User: What surface does this nanobody cover? The target is a bacterial protein annotated as a phage ABA sandwich domain-containing protein.

Target sequence: MPKMPLWKTPKDIAKALEDGDGFWEDERWSPIMLIVMSGTEYEGREISVAWQIEFDPSEDVFEAANARLEDKEIDPDGYGWGEYIQKAIQESNPVLAKRLHTTDCELGTCVIWVESEDDCRALLEATWKLIFTE

Starting nanobody: QVQLVESGGGLVQPGGSLRLSCAASGFKSLRLIYSWVRQAPGEGFEWVSSITRGGNTQDGDSAKGRFTTSRDDAKNTLYLQMSNLQPEDTGVYYCATLFRGFGGYRLLSWGQGTQVTVSS

A model of the two together, with the target as the first chain:
């Protein structure tokens, strides 16, 4: 069972985004990608910084986690994982659950994003636990 | 810091072939779309083709049947195999990266371009 990485981000995220042409990523959470992006509009609102996690559930590392979803009669694709994560967070952190953006999920990729660092940390740590610890 | 460097352009005779390369570095999101775009002398940009991380390609009208876009994930390199080149294919060829997320698309980066000249 892989160790959960420590949460570490640049002290000045705006500077890191500037240096990275509007985005910053952290591969330490592999097989989950953590991505931060500047300057987006969503449903008529300007969002200065967006925080995203993404993963491809077809990768071999997800076989055990996917089997657990199949046992629950959930398809272990990007849509199924997105719904499962949302429901799991609804039970433990219903405030966060209302702030998740899951509509970018696709068959081949689970994609969830949020509008703050604190929400992203909570999302990513919860997702890691769902995949690797049960 | 997505950086894209094109290479492989040159002078060829009509009917000839070239293989363009685009070396990508930096950002590796699963949501990237890679595109080839070209600009003929004195004209605007024309989309040539795109390929997703999953390998799905879409071709513009001028490329269909003659050009093949591919990707080598291990080398993080995009390729455009061009065949049966004609003088109207002359131009500067760029690779570009888009990000598909947050309900839309965002242009992340594009390269310096590589010149393709088709002349007898």
């Amino acid at each position: 069972m892989p160790k959960m990485p420590l949460w570490k981000t640049p002290k000045d995220i705006a500077k890191a985004l500037e240096d990275g042409d509007g985005f910053w990523e952290d591969e330490r959470w592999s097989p989950i990608m953590l991505i931060v992006m500047s300057g987006t509009e969503y449903e008529g609102r300007e969002i200065s910084v967006a925080w995203q996690i993404e993963f491809d559930p077809s990768e071999d590392v997800f076989e055990a986690a996917n089997a657990r979803l199949e046992d629950k009669e959930i398809d272990p694709d990007g849509y199924g994982w997105g719904e499962y994560i949302q429901k799991a967070i609804q039970e433990s952190n219903p405030v966060l659950a209302k702030r998740l953006h899951t509509t970018d999920c696709e068959l081949g990729t689970c994609v969830i994003w949020v509008e703050s660092e604190d929400d992203c940390r909570a999302l990513l740590e919860a997702t890691w636990k769902l995949i690797f610890t049960e | 810091q997505v950086q894209l460097v094109e290479s492989g352009g040159g002078l060829v005779q009509p009917g000839g072939s070239l293989r363009l390369s685009c070396a990508a570095s930096g950002f590796k999101s699963l949501r990237l779309i890679y595109s080839w775009v070209r600009q003929a002398p004195g004209e605007g940009f024309e989309w040539v083709s795109s390929i997703t991380r999953g390998g799905n390609t879409q071709d513009g009208d001028s490329a269909k049947g003659r050009f093949t876009t591919s990707r080598d994930d291990a080398k993080n390199t995009l390729y455009l195999q061009m065949s049966n080149l004609q003088p109207e294919d002359t131009g500067v060829y760029y690779c570009a990266t888009l990000f598909r997320g947050f309900g839309g698309y965002r242009l992340l980066s594009w390269g310096q371009g590589t010149q393709v000249t088709v002349s007898s």

Advisor: It covers strands and adjoining loops, where the target's hydrophobic Phe23, Ile35, Met37 and Trp113 lie among acidic residues such as Glu54, Asp104 and Glu106. Numbering is sequential along each chain, without an antibody scheme. All structures and outcomes here are computed, and none has been tested experimentally.

User: The first trial gives the binder histidine in place of Phe27 and methionine in place of Phe102. What happens?

Advisor: Phe27, in CDR1, rests on the target's Phe23, Glu25 and Ile35; Phe102, in CDR3, on its Met37, Ala50, Gln52 and Trp113. Predicted affinity is about unchanged, so the start remains the working design. The binder shifts, His27 makes little contact, and Met102 covers much of the old ring's site. New contacts elsewhere may offset the losses.

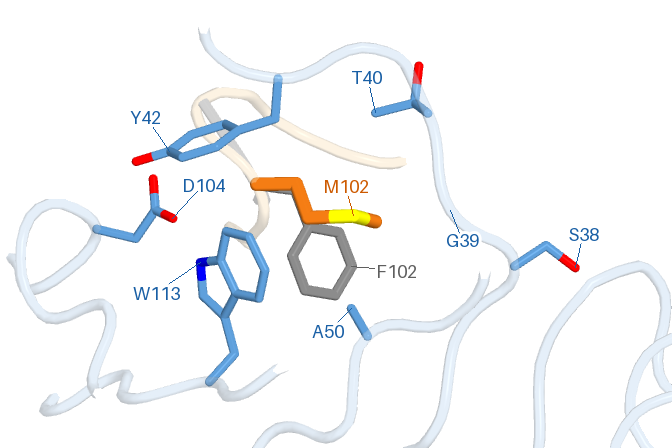
Methionine in place of Phe102 near the target's Ala50 and Trp113, with the old side chain gray, the new orange and target residues blue. Only one of the repeated predictions is pictured each time, with dashes for its possible hydrogen bonds; the text goes by what most predictions agree on, which may be fewer bonds.

User: What about CDR2, with asparagine in place of Thr52, histidine in place of Arg53 and aspartate in place of Gly54?

Advisor: None of the old residues touches the target steadily. The calculation favors the trio, which becomes the working design. His53 hydrogen-bonds to the target's Asp56, plausibly helping, while Asn52 grazes the target's Glu106. The binder's Asp54 sits near that same like charge, so not every mutation necessarily contributes.

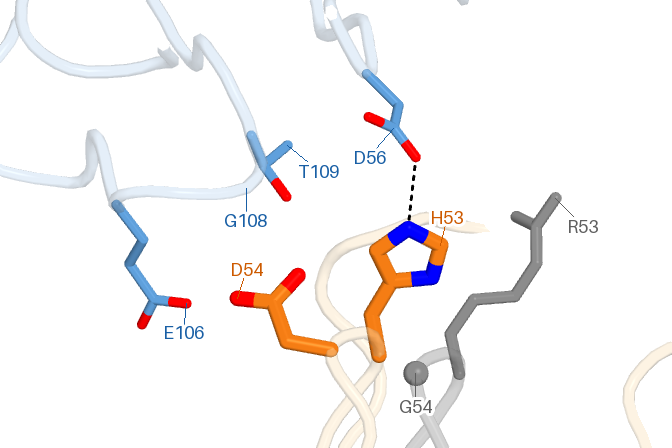
Histidine in place of Arg53 and aspartate in place of Gly54, with the target's Asp56 and Glu106.

User: Next come tyrosine in place of Phe27, valine in place of Leu30 and asparagine in place of Gly101.

Advisor: Phe27 covers the target's Phe23 patch, and Gly101 brushes its Asp104. Leu30 lies against the target's Met33, Glu54, Phe55, Asp56 and Thr109, with a backbone hydrogen bond to Glu54. The predicted loss is large. No reliable pose emerges, so disturbed CDR1 packing is only a guess.

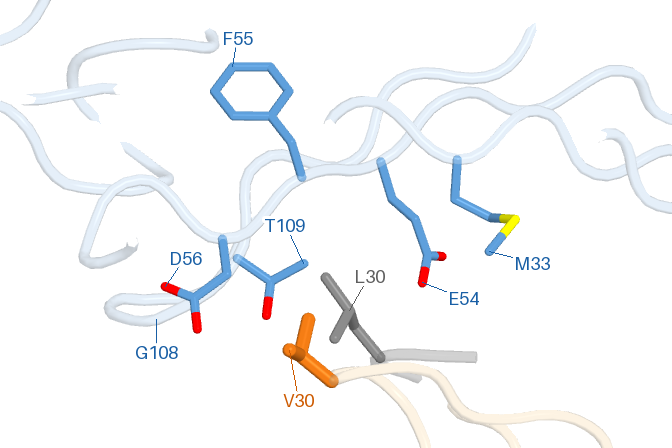
Valine in place of Leu30, with the target's Met33, Glu54 and Phe55.

User: And tyrosine in place of both Arg31 and Gly101?

Advisor: Arg31 forms a salt bridge with the target's Glu106, touches Val111 and bonds to the Asp104 backbone, which Gly101 lies near. This pair is far less likely to bind, by the model. Its placement is too uncertain for contacts to explain why.

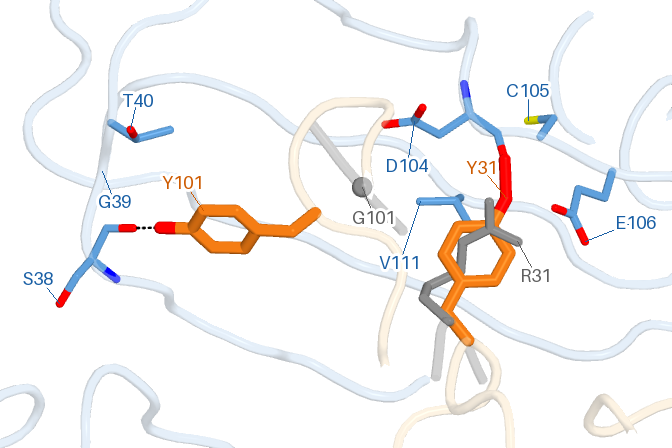
Tyrosine in place of Arg31 and Gly101, with the target's Asp104, Glu106 and Val111.

User: Suppose we put glutamine in place of Arg31, threonine in place of Phe99 and alanine in place of Gly103.

Advisor: Besides Arg31's salt bridge, this involves Phe99's contact with the target's Met37 and Gly103's backbone bond to its Asp104. The calculation strongly disfavors the set and finds no dependable pose. Lost aromatic surface or a stiffer CDR3 could be responsible.

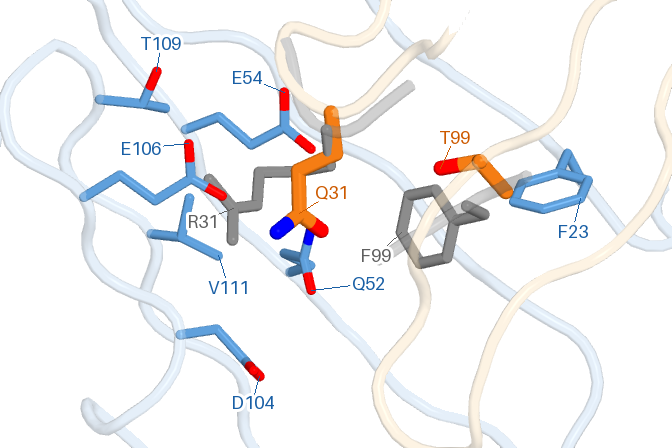
Glutamine in place of Arg31 and threonine in place of Phe99, with the target's Phe23, Glu54 and Glu106.

User: How about glutamine in place of Arg31, lysine in place of Arg100 and glycine in place of Phe102?

Advisor: Both arginines pair with the target's Glu106, and Phe102 occupies its Met37–Trp113 patch. Predicted affinity is higher, and all three mutations enter the working design. Gln31 touches the target's Glu54 and Val111, Lys100 pairs with Asp104, and Gly102's backbone bonds to Gln52. Glycine may let the loop settle differently. Gln31 also appears in the previous trial, so its company evidently matters.

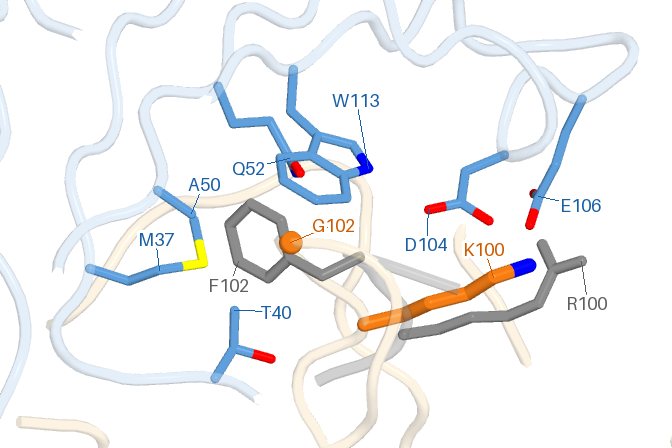
Glycine in place of Phe102 and lysine in place of Arg100, with the target's Gln52, Asp104 and Trp113.

User: What follows from histidine in place of Phe27, tyrosine in place of Gln31 and lysine in place of Asn52?

Advisor: Phe27 sits on the target's Phe23 patch, Gln31 meets its Glu54 and Val111, and Asn52 skims its Glu106. The result is a large predicted loss. Lys52 gains a salt bridge to Glu106, but His27 loses steady contact and Tyr31 moves onto Leu30's site. The binder's Ser29 and Leu30 let go of the target's Glu54, suggesting that CDR1 is dislodged.

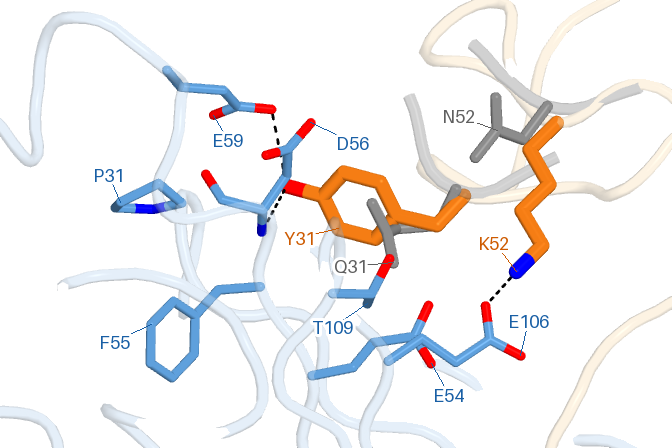
Tyrosine in place of Gln31 and lysine in place of Asn52 near the target's Phe55 and Glu106, with the old binder laid onto the new pose.

User: Consider serine in place of Phe27, isoleucine in place of Phe99 and alanine in place of Gly102.

Advisor: Both rings touch the target's Phe23 and Ile35, Phe99 also reaches Met37, and Gly102 bonds to Gln52. The mutations are predicted to destabilize the complex. Ser27 bonds to the target's Glu25 and Ala102 touches Trp113, but neither Ser27 nor Ile99 reaches Ile35. Thinner hydrophobic coverage is a likely cost.

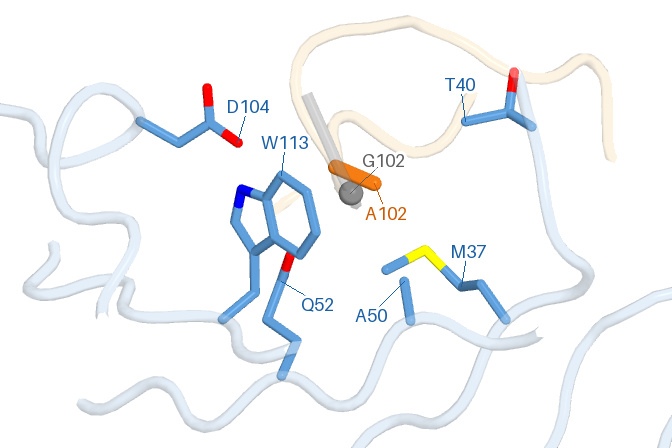
Alanine in place of Gly102, with the target's Gln52, Asp104 and Trp113.

User: And glycine in place of Phe27, threonine in place of Lys100 and valine in place of Leu108?

Advisor: Phe27 and Leu108 share the target's Phe23, while Lys100 pairs with its Asp104. Predicted affinity is lower. Val108 still reaches Phe23, but Gly27 has no lasting contact and Thr100 only grazes the target's Gln52. Losing both a ring and a complementary charge probably outweighs a new salt bridge from the binder's Lys28.

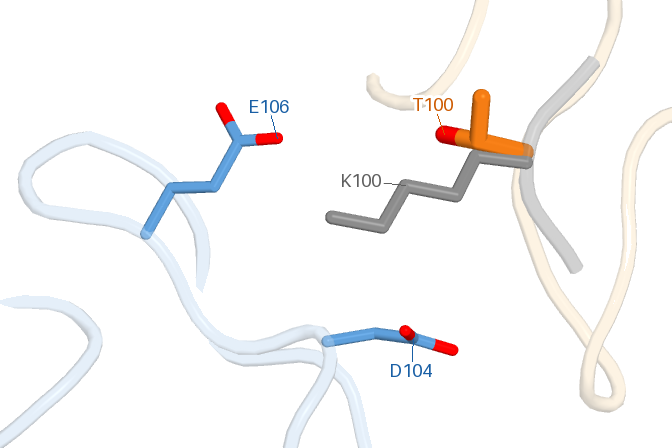
Threonine in place of Lys100, with the target's Asp104 and Glu106.

User: What does the model make of asparagine in place of Ser29 and methionine in place of Gly102?

Advisor: Ser29 hydrogen-bonds to the target's Glu54, and Gly102 to its Gln52. The pair is disfavored. Met102 covers the target's Met37, Ala50 and Trp113, but the binder shifts, and both Asn29 and Leu30 lack bonds to Glu54. Packing gained by one loop may come at another's expense.

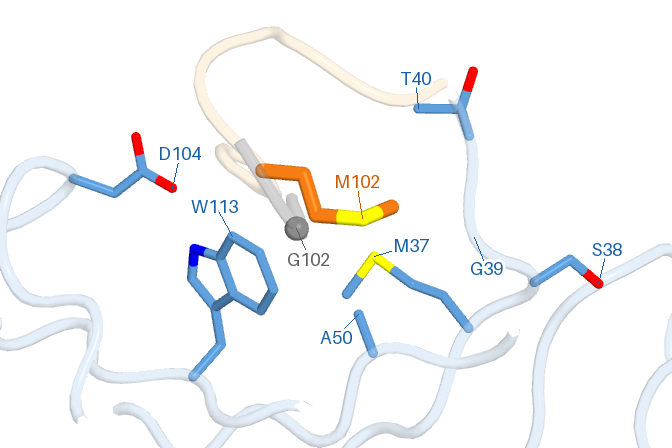
Methionine in place of Gly102, with the target's Met37, Ala50 and Trp113.

User: Take histidine in place of Gln31 and isoleucine in place of Gly101.

Advisor: Gln31 touches the target's Glu54 and Val111; Gly101 lightly meets its Met37 and Gln52. Predicted affinity is much lower. His31 bonds to Glu54 through its backbone, and Ile101 lies on the target's Ile35, Met37 and Gln52. However, the binder's Phe27 leaves Phe23 and Ile35, and Phe99 leaves Met37, so the new contacts seem to displace useful ones.

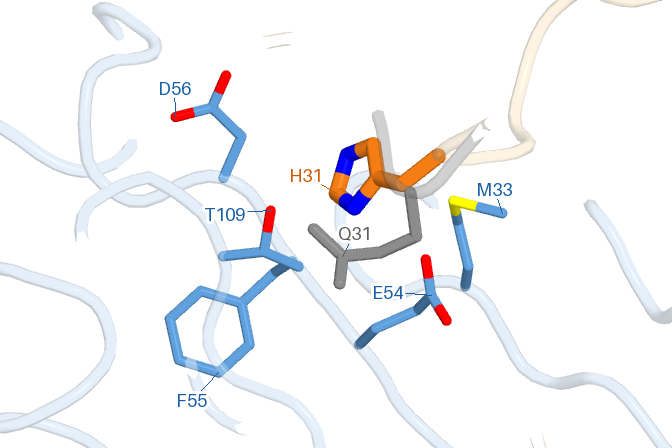
Histidine in place of Gln31 near the target's Glu54 and Thr109, with the old binder laid onto the new pose.

User: How do serine in place of Phe27, tyrosine in place of Leu30 and valine in place of Leu108 fare?

Advisor: Phe27 and Leu108 flank the target's Phe23, and Leu30 spans its Met33 and Phe55. This design is less likely to bind, by the model. Tyr30 adds a bond to the target's Glu59 but misses Met33, Ser27 bonds only to Glu25, and Val108 stays on Phe23. The added polar bonds apparently cannot replace the lost packing and Lys100's salt bridge.

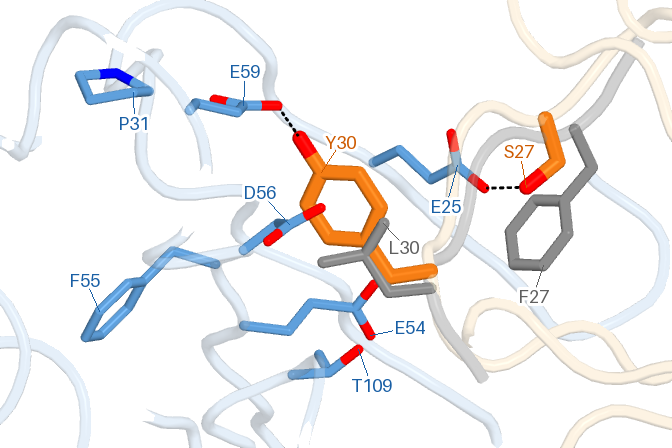
Tyrosine in place of Leu30 and serine in place of Phe27, with the target's Glu25, Phe55 and Glu59.

User: Now asparagine in place of both Gln31 and Arg106, with tryptophan in place of Leu108?

Advisor: Gln31 meets the target's Glu54 and Val111. Arg106 and Leu108 touch its Phe23, and Arg106 bonds to its Ser38 backbone. The set is predicted to destabilize the complex greatly. Asn31 stays by Val111, but Asn106 loses contact. Trp108 lies on Phe23 while the binder's Phe27 leaves it, perhaps crowded out.

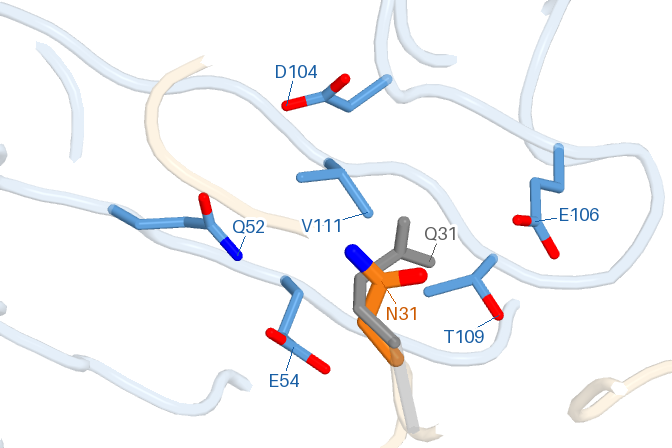
Asparagine in place of Gln31, with the target's Glu54 and Val111.

User: What about tyrosine in place of both Phe27 and Phe99, with phenylalanine in place of Leu30?

Advisor: The two old rings share the target's Phe23 and Ile35, and Leu30 grips its Glu54 and Phe55. There is a predicted loss. Tyr99 keeps its packing and adds hydrogen bonds, but Tyr27 moves to the target's Met33 and Glu54, and Phe30 touches only Asp56 and Gly108. Even modest enlargements may upset CDR1's fit.

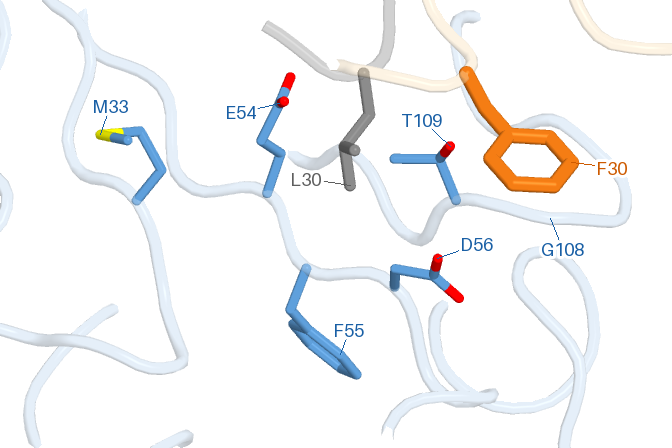
Phenylalanine in place of Leu30, with the target's Phe55, Asp56 and Gly108.

User: And histidine in place of Phe27, serine in place of Lys28 and valine in place of Gly103?

Advisor: Phe27 covers its usual patch, Lys28 skims the target's Glu25 and Ile35, and Gly103 brushes its Tyr42, Asp104 and Trp113. The calculation heavily disfavors these mutations, leaving no trustworthy pose. Both trials replacing Gly103 end this way, hinting that the loop needs glycine there, though neither isolates it.

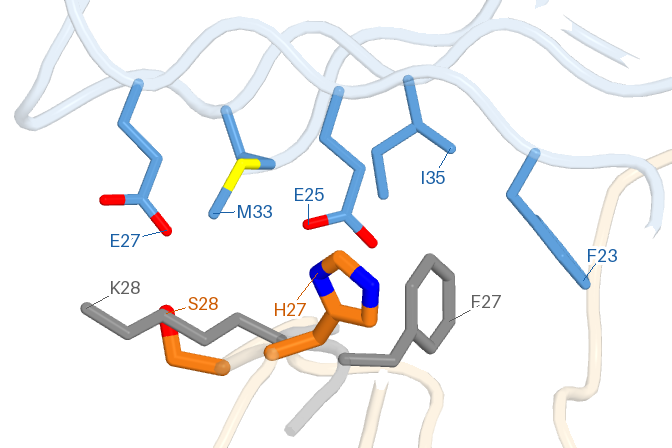
Histidine in place of Phe27 and serine in place of Lys28, with the target's Phe23, Glu25 and Ile35.

User: What happens with aspartate in place of Asn56 and phenylalanine in place of Gly101?

Advisor: Asn56 has no steady contact, and Gly101 just reaches the target's Met37 and Gln52. The pair brings a predicted gain and becomes the working design. The binder's Asp56 makes no steady contact either, whereas Phe101 covers the target's Met37, Thr40, Ala50 and Trp113, much as Phe102 originally does. Refilling that patch is the likely benefit, although the mutations are only tried together.

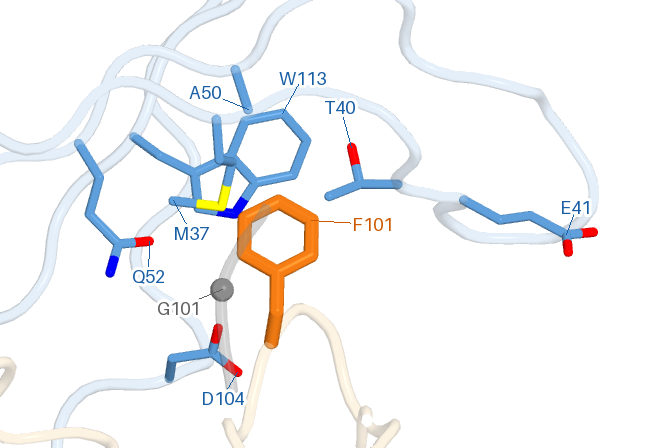
Phenylalanine in place of Gly101, with the target's Met37, Thr40, Ala50 and Trp113.

User: Which design is best overall?

Advisor: That one, combining the second, sixth and sixteenth trials. Its predicted affinity is far higher than the start's, with moderate confidence in the interface.

Final nanobody: QVQLVESGGGLVQPGGSLRLSCAASGFKSLQLIYSWVRQAPGEGFEWVSSINHDGDTQDGDSAKGRFTTSRDDAKNTLYLQMSNLQPEDTGVYYCATLFKFGGGYRLLSWGQGTQVTVSS

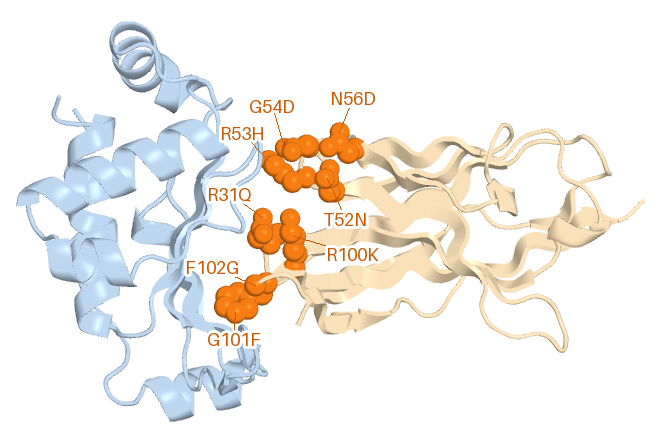
The final complex, with the target pale blue, the binder pale orange and side chains that differ from the start as orange spheres.

User: So what does this target want from a binder?

Advisor: The predictions favor hydrophobic coverage of three areas. The binder's Phe27, Phe99 and Leu108 gather around the target's Phe23; Leu30 fits between the target's Met33 and Phe55; and Phe101, beside the flexible Gly102 and Gly103, covers the target's Met37–Trp113 patch.

They also favor polar partners nearby. The binder's Ser29 and Leu30 backbone bond to the target's Glu54, His53 to its Asp56, and Arg106 to its Ser38 and Gly39 backbone. Positively charged Lys100 ends up paired with the target's Glu106.

The calculation tends to disfavor designs that replace the binder's Phe27, Leu30, Phe99 or Gly103, put a ring at position 31, or gain contacts by unseating CDR1. Because every trial combines mutations, these preferences for individual positions remain inferences.